# Editing a nanobody against the Fido domain of Fic

How do you cover a site that mixes exposed loop backbone, aromatic rings and charges of both signs? Polar groups buried by a binder need new partners to replace water, while nonpolar surfaces need a close fit. That is the problem facing this 118-residue nanobody on the Fido domain of the protein adenylyltransferase Fic from Drosophila erecta.

Target sequence: ITIKDILELHRRVMGHVDPIEGGEFRRNQVYVGGHIPPGPGDLALLMQRFERWLNSEHISTLHPVNYAALAHYKLVHIHPFIDGNGRTSRLLMNTLLMRAGYPPVIIPKQQRSKYYHFLKLANEGDIRPFVRFIAD

Starting nanobody: QVQLVESGGGLVQAGGSLRLSCVVSGSNFDDYGKGWYRQAPGKQRELVAAILTNGKTFYVDSVKGRFTISKDNAKKTVYLQMNSLKPEDTADYFCNLRVRRDADDNVWGQGTQVTVSS

Computed backbone of the complex, before any changes:
């Protein structure tokens, strides 16, 4: 998986034009309700580090579900796009799951509170609940 | 269903002021971060100002000291006071809601045009 692949996933997620251009890193600052993500000047380095992690030898020691869930968390945490970060991260996760022979994960509406809560815990340093949520 | 309606845009001379309003319906107003973005033709949408869910405000450097974001919880309204306007502030301005979490998508308004003449 390369940065170019991630950009293509985002292009597919955004689909049409207005108002956000798909397939392109943000060049400007954004916000999330609870914090300010990395500045646009940091994105190239952060995404290069993420690409290296995605393709590192250490991922062969991870269960495929753990790997896919971590990929989702890391991408959404970098928050490289103006919009579509969640959808792109879920699409990446499901791509990795399917390559490993697992069915894709769809987060139903009634489980969204748990999903968001576990992502909050991952942002605070504990990824394990999020990994377990994706595994079931 | 969350809806955002912006108003207050228009034509103003450089050095002038405008106040944008954004009325939010269909949501728990307090649970969201509130922000304003702007987009000039041919440019990527850019953040202008935000109020985080903990009440902390954020401004991009290009507007610090000139723009003020505020809110009225009773009216479920977000404001952007724009002073000392410059021609480069000309853009469509979009109200935005954002939950605390990285994985949520944005909620956008339809936009209101601000034109600053030289």
């Amino acid at each position: 998986i390369t940065i170019k692949d991630i950009l293509e996933l985002h292009r597919r997620v955004m689909g049409h034009v207005d108002p956000i251009e798909g397939g392109e890193f943000r060049r400007n600052q954004v916000y999330v309700g609870g914090h300010i993500p990395p500045g646009p000047g940091d994105l190239a380095l952060l995404m290069q580090r993420f690409e290296r992690w995605l393709n590192s030898e250490h991922i062969s020691t991870l269960h495929p579900v753990n790997y896919a869930a971590l990929a989702h968390y890391k991408l959404v945490h970098i928050h490289p796009f103006i919009d579509g970060n969640g959808r792109t991260s879920r699409l990446l996760m499901n791509t990795l799951l399917m390559r490993a022979g697992y069915p894709p994960v769809i987060i139903p509406k009634q489980q969204r509170s748990k999903y968001y809560h576990f992502l909050k815990l991952a942002n605070e340093g504990d990824i394990r609940p999020f990994v377990r949520f994706i595994a079931d | 269903q969350v809806q955002l309606v912006e108003s207050g845009g228009g034509l103003v001379q450089a050095g002038g002021s405008l106040r944008l309003s954004c009325v939010v319906s269909g949501s728990n107003f307090d649970d969201y971060g509130k922000g304003w973005y702007r987009q000039a033709p041919g440019k990527q949408r850019e953040l202008v100002a935000a109020i985080l869910t903990n009440g902390k405000t954020f401004y991009v450097d290009s507007v610090k000291g000139r723009f003020t974001i505020s809110k009225d919880n009773a009216k479920k309204t977000v404001y952007l006071q724009m002073n000392s306007l410059k021609p480069e502030d000309t853009a469509d301005y979009f109200c935005n809601l954002r939950v605390r979490r990285d994985a949520d998508d944005n909620v956008w308004g339809q936009g209101t045009q601000v034109t600053v003449s030289s």

Every structure and binding outcome here is computed, and none is measured. Numbering runs sequentially along each chain, not by an antibody scheme. Each round edits the working design, meaning the best binder so far, and is compared with it.

## Round 1: L52R/T53P

In CDR2, L52 rests against target Y31, G33 and H35, while T53 hydrogen-bonds to the backbone of target G33. With L52R/T53P, predicted affinity falls.

No reliable pose emerges. Arginine brings charge to a packing position and proline removes a backbone NH, so either could be responsible.

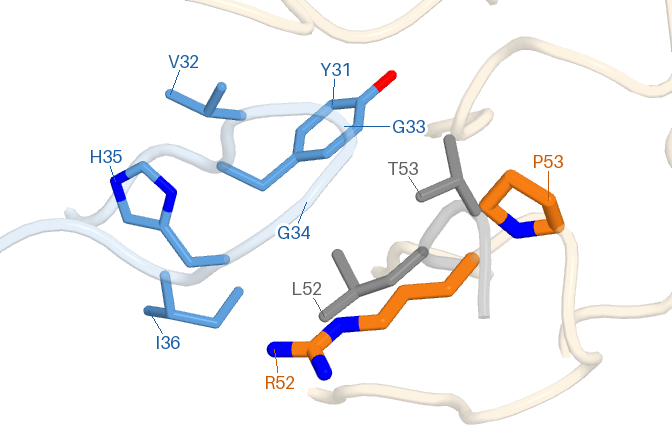
L52R/T53P laid onto the earlier pose near target Y31, G33 and H35, with old side chains gray, new ones orange and target residues blue. In every panel, a dashed line is a polar contact in that particular model; some don't hold up in repeat predictions, and the text doesn't count them.

## Round 2: F58G

F58, also in CDR2, lies against target Q29 and I36. The modelled interface for F58G is likely worse than the working design's.

The variant cannot be placed with confidence. Glycine presumably gives up the packing and loosens the strand.

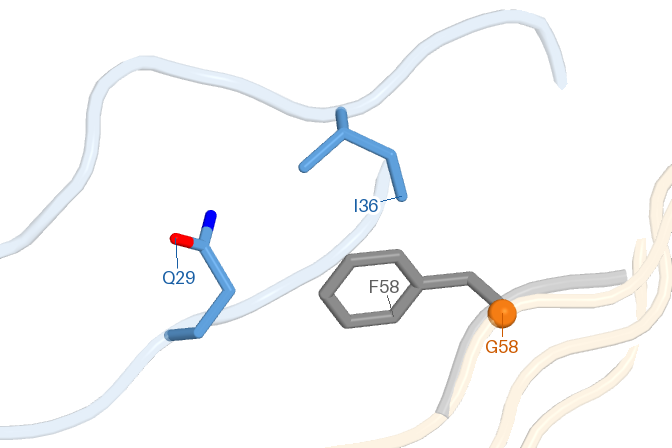
F58G laid onto the earlier pose beside target Q29 and I36.

## Round 3: G35L/A50V

Both binder positions meet target Y31, G35 in CDR1 through a backbone hydrogen bond and A50 in CDR2 through packing. Bearing G35L/A50V, the nanobody is predicted to bind less strongly.

Its placement is uncertain. Larger side chains may crowd the tyrosine, though the two effects cannot be separated.

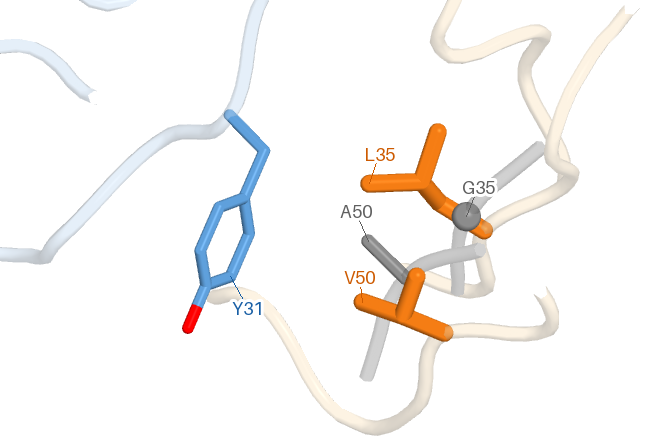
G35L/A50V with target Y31.

## Round 4: A50F

Here only the A50 methyl beside target Y31 is enlarged. A50F is likely detrimental to binding.

There is no dependable pose to inspect, but both substitutions at 50 fit the idea that the tyrosine leaves little spare room.

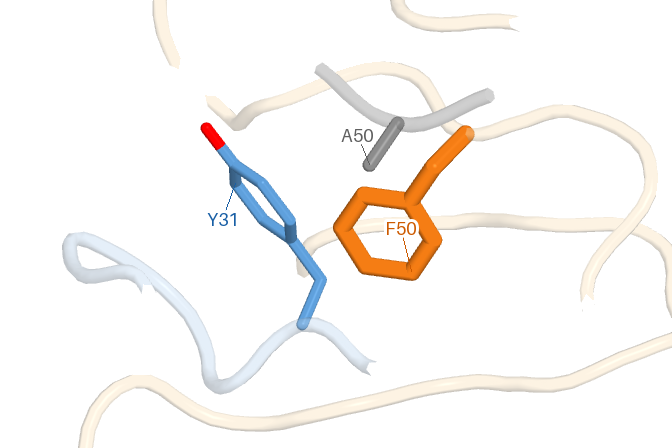
A50F with target Y31.

## Round 5: N96V/L97N

At the start of CDR3, N96 packs against target Y31 and hydrogen-bonds to it through backbone and side chain, while L97 only grazes it. N96V/L97N is predicted to underperform the working design.

The new contacts are unresolved. Valine cannot supply the side-chain hydrogen bond, and asparagine at 97 might separately unsettle the loop.

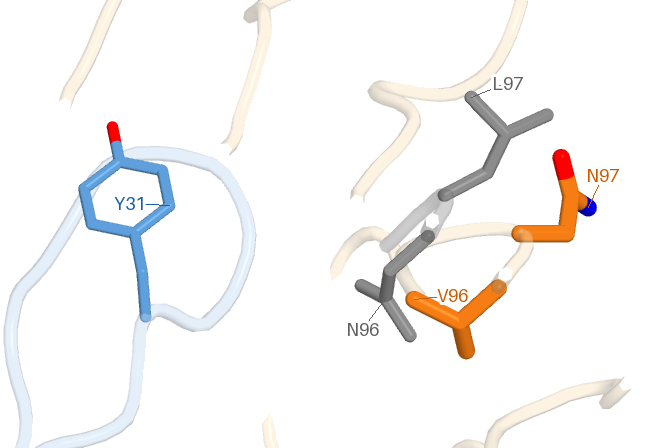
N96V/L97N with target Y31.

## Round 6: D102K

D102 in CDR3 hydrogen-bonds to target H35 and touches target V76. D102K is predicted to be a much weaker binder.

No convincing complex results. A long cation probably suits poorly a spot where a carboxylate accepts a hydrogen bond.

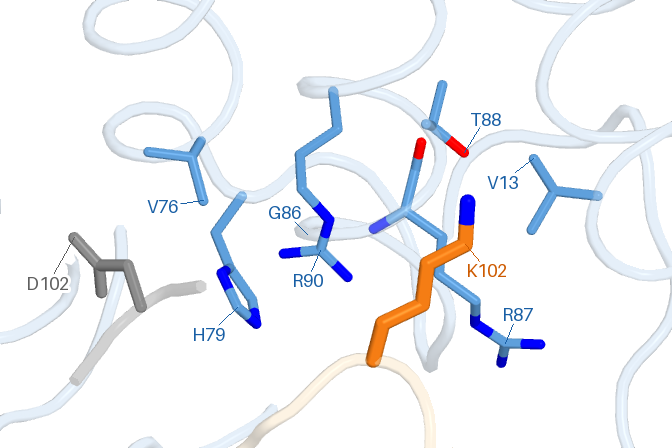
D102K laid onto the earlier pose near target V76, H79, R87 and R90.

## Round 7: F58L/A103I

F58 contacts target Q29 and I36, and A103 in CDR3 sits against target Y115 and Y116. For F58L/A103I, predicted affinity rises sharply, and both edits enter the working design.

L58 keeps only the I36 contact. I103 retains both tyrosines, adds target V76 and R112, and hydrogen-bonds through its backbone to target R90. Binder Q44 gains a hydrogen bond to target E24, and binder R101 reaches target R112 and S113. Binder R45 leaves target P19, while binder R98 and D102 lose hydrogen bonds to target H79 and H35, respectively.

Isoleucine plausibly fills space that alanine leaves empty, but neither edit is tested alone.

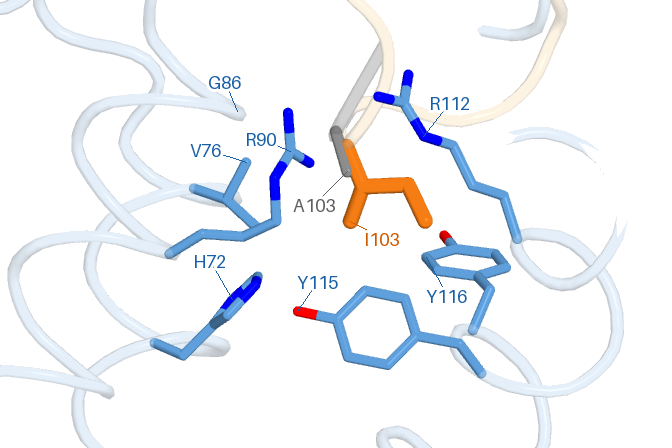
A103I among target V76, R90, R112, Y115 and Y116.

## Round 8: L52K

L52 now touches target Y31 and H35. The modelled interface for L52K is likely far worse.

The pose is unreliable. Together with the arginine variant, this suggests that positive charge is a poor substitute for leucine's compact, nonpolar surface.

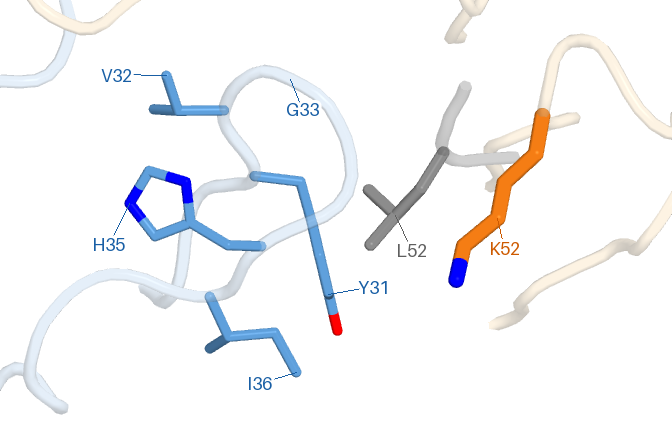
L52K near target Y31, G33 and H35.

## Round 9: N96D

N96 holds target Y31 through packing and hydrogen bonds. With N96D, the nanobody is expected to bind much less strongly.

Aspartate keeps the same interactions. Elsewhere, binder G33 loses its bond to target Y31 and binder R101 leaves target R112 and S113, while contacts form with target H79, Y116 and L119. This trade does not clearly explain the drop; the cost of burying a charge might.

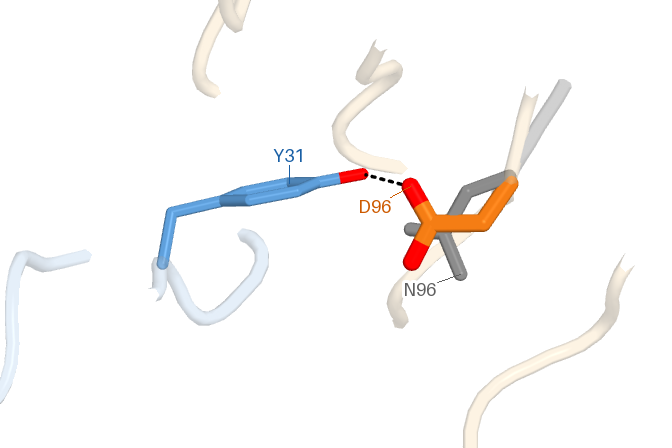
N96D with target Y31.

## Round 10: D105L

D105 in CDR3 forms a salt bridge with target R87 but also sits near the negative target D83. D105L is predicted to be highly detrimental.

The binding geometry is left undetermined. Losing the salt bridge probably outweighs any relief from repulsion.

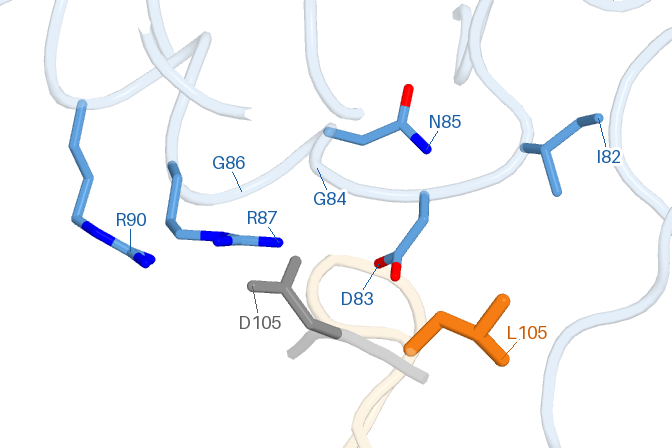
D105L near target D83, R87 and R90.

## Round 11: G33S/D105N

Binder G33 in CDR1 bonds through its backbone to target Y31, and D105 pairs with target R87. In the prediction, G33S/D105N falls far short of the working design.

No trustworthy pose is available. Asparagine keeps the shape of aspartate without its charge, and serine may crowd the tyrosine; either could matter.

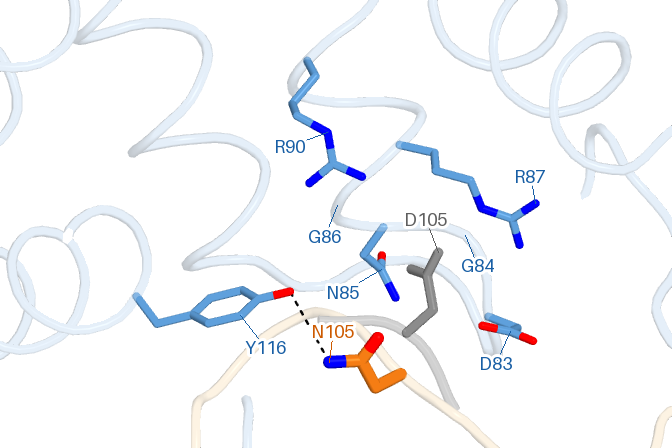
D105N near target D83, R87 and R90.

## Round 12: D102E

D102 currently touches target V32, H35 and V76 and hydrogen-bonds to target H77. D102E is predicted to be the stronger binder and is carried forward.

E102 hydrogen-bonds to target H35, H77 and Y116, keeping the V76 contact but not V32. The extra methylene seems to bring the same charge within better reach of these polar side chains.

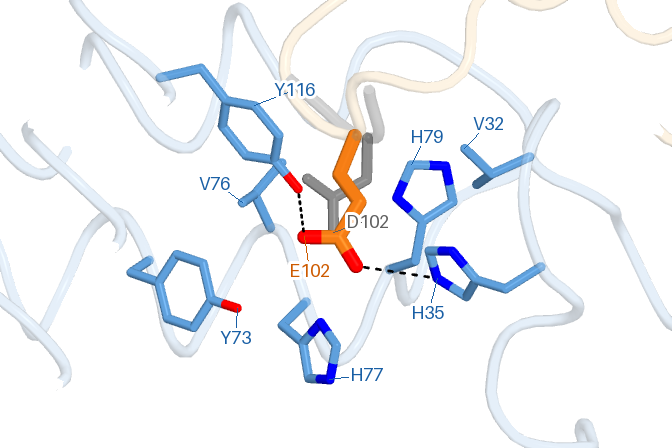
D102E among target H35, V76, H77 and Y116.

## Round 13: D105N/N106D

D105 pairs with target R87, while N106 hydrogen-bonds to target D83 and the backbone of target I82. With D105N/N106D, computed affinity falls steeply.

The complex is too uncertain to read. Shifting the charge by one position may both break the salt bridge and press an acid against target D83.

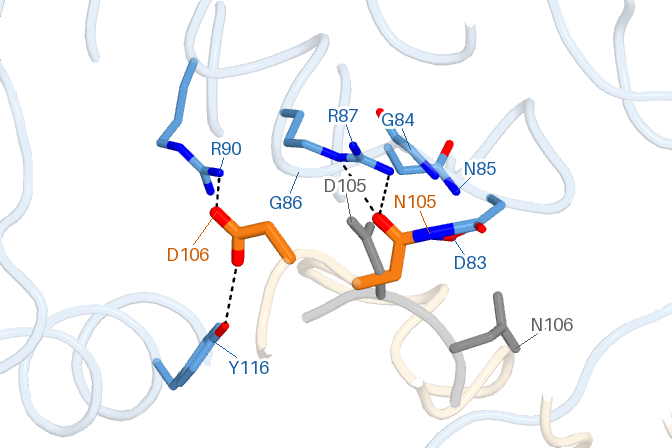
D105N/N106D near target D83 and R87.

## Round 14: L52Y/L97P

L52 lies against target Y31 and H35, and L97 just brushes that tyrosine. The modelled interface for L52Y/L97P is likely much poorer.

No clear binding mode appears. Tyrosine may be too bulky at 52, or proline may distort the base of CDR3.

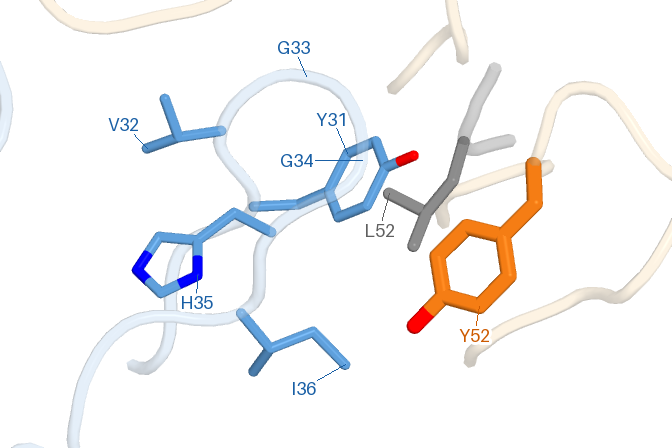
L52Y near target Y31, G33 and H35.

## Round 15: D105L

This edit returns with E102 present and D105 still between target D83 and R87. Carrying D105L, the nanobody is predicted to bind far more weakly.

Again it lacks a credible pose, suggesting that glutamate at 102 cannot make up for the missing salt bridge.

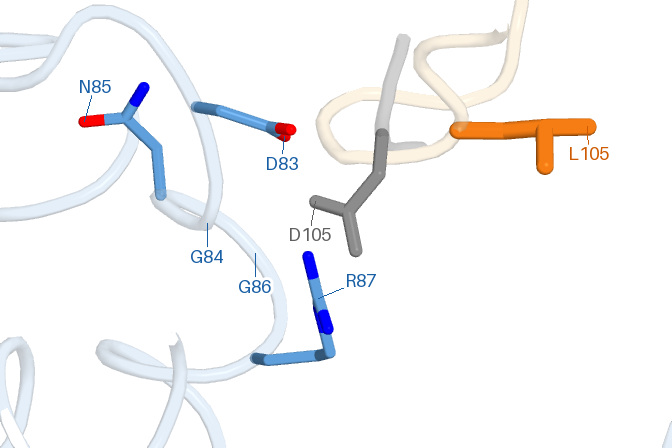
D105L beside target D83, G86 and R87.

## Round 16: V99H

V99 in CDR3 makes a backbone-to-backbone hydrogen bond with target G33. V99H is predicted to benefit binding and is kept.

H99 preserves that bond and adds no contact of its own. Binder R98 regains its hydrogen bond to target H79, but binder E102 loses its bond to target H35, and binder R100 and I103 leave target G34 and R112, respectively. The contacts do not explain the gain, which may reflect a change in loop shape.

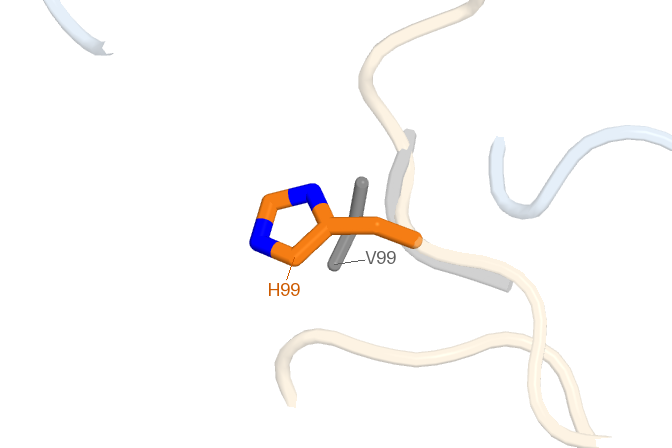
V99H, with no target residue close enough to be drawn.

## The resulting design: F58L/V99H/D102E/A103I

The best design overall carries these four edits. It is predicted to bind far better than the start, with a confidently modelled interface.

Final sequence: QVQLVESGGGLVQAGGSLRLSCVVSGSNFDDYGKGWYRQAPGKQRELVAAILTNGKTLYVDSVKGRFTISKDNAKKTVYLQMNSLKPEDTADYFCNLRHRREIDDNVWGQGTQVTVSS

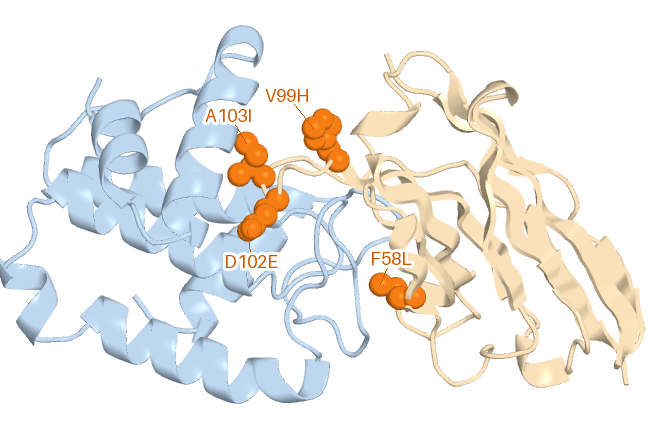
The whole final complex, with the target pale blue, the binder pale orange and the side chains changed by F58L/V99H/D102E/A103I as orange spheres.

## What this target wants from a binder

The predictions favor a snug enclosure for target Y31, including binder G33, G35, Y37, L47, A50, L52 and N96. They support keeping 35 and 50 small, 52 aliphatic and 96 a neutral amide. Alongside it, binder T53, R98 and H99 pair with the backbone of target G33, and leucine at 58 suffices to cover target I36.

In CDR3, the favored combination is histidine at 99, glutamate at 102 toward target H77, isoleucine at 103 against target V76 and Y115, aspartate at 105 for target R87, and asparagine at 106 beside target D83. Binder framework residues Q44 and W108 add contacts around target I82, though neither is varied.

The predictions argue against positive charge at 52 or 102, an acid at 96, bulk at 50, glycine at 58, and removing the charge at 105.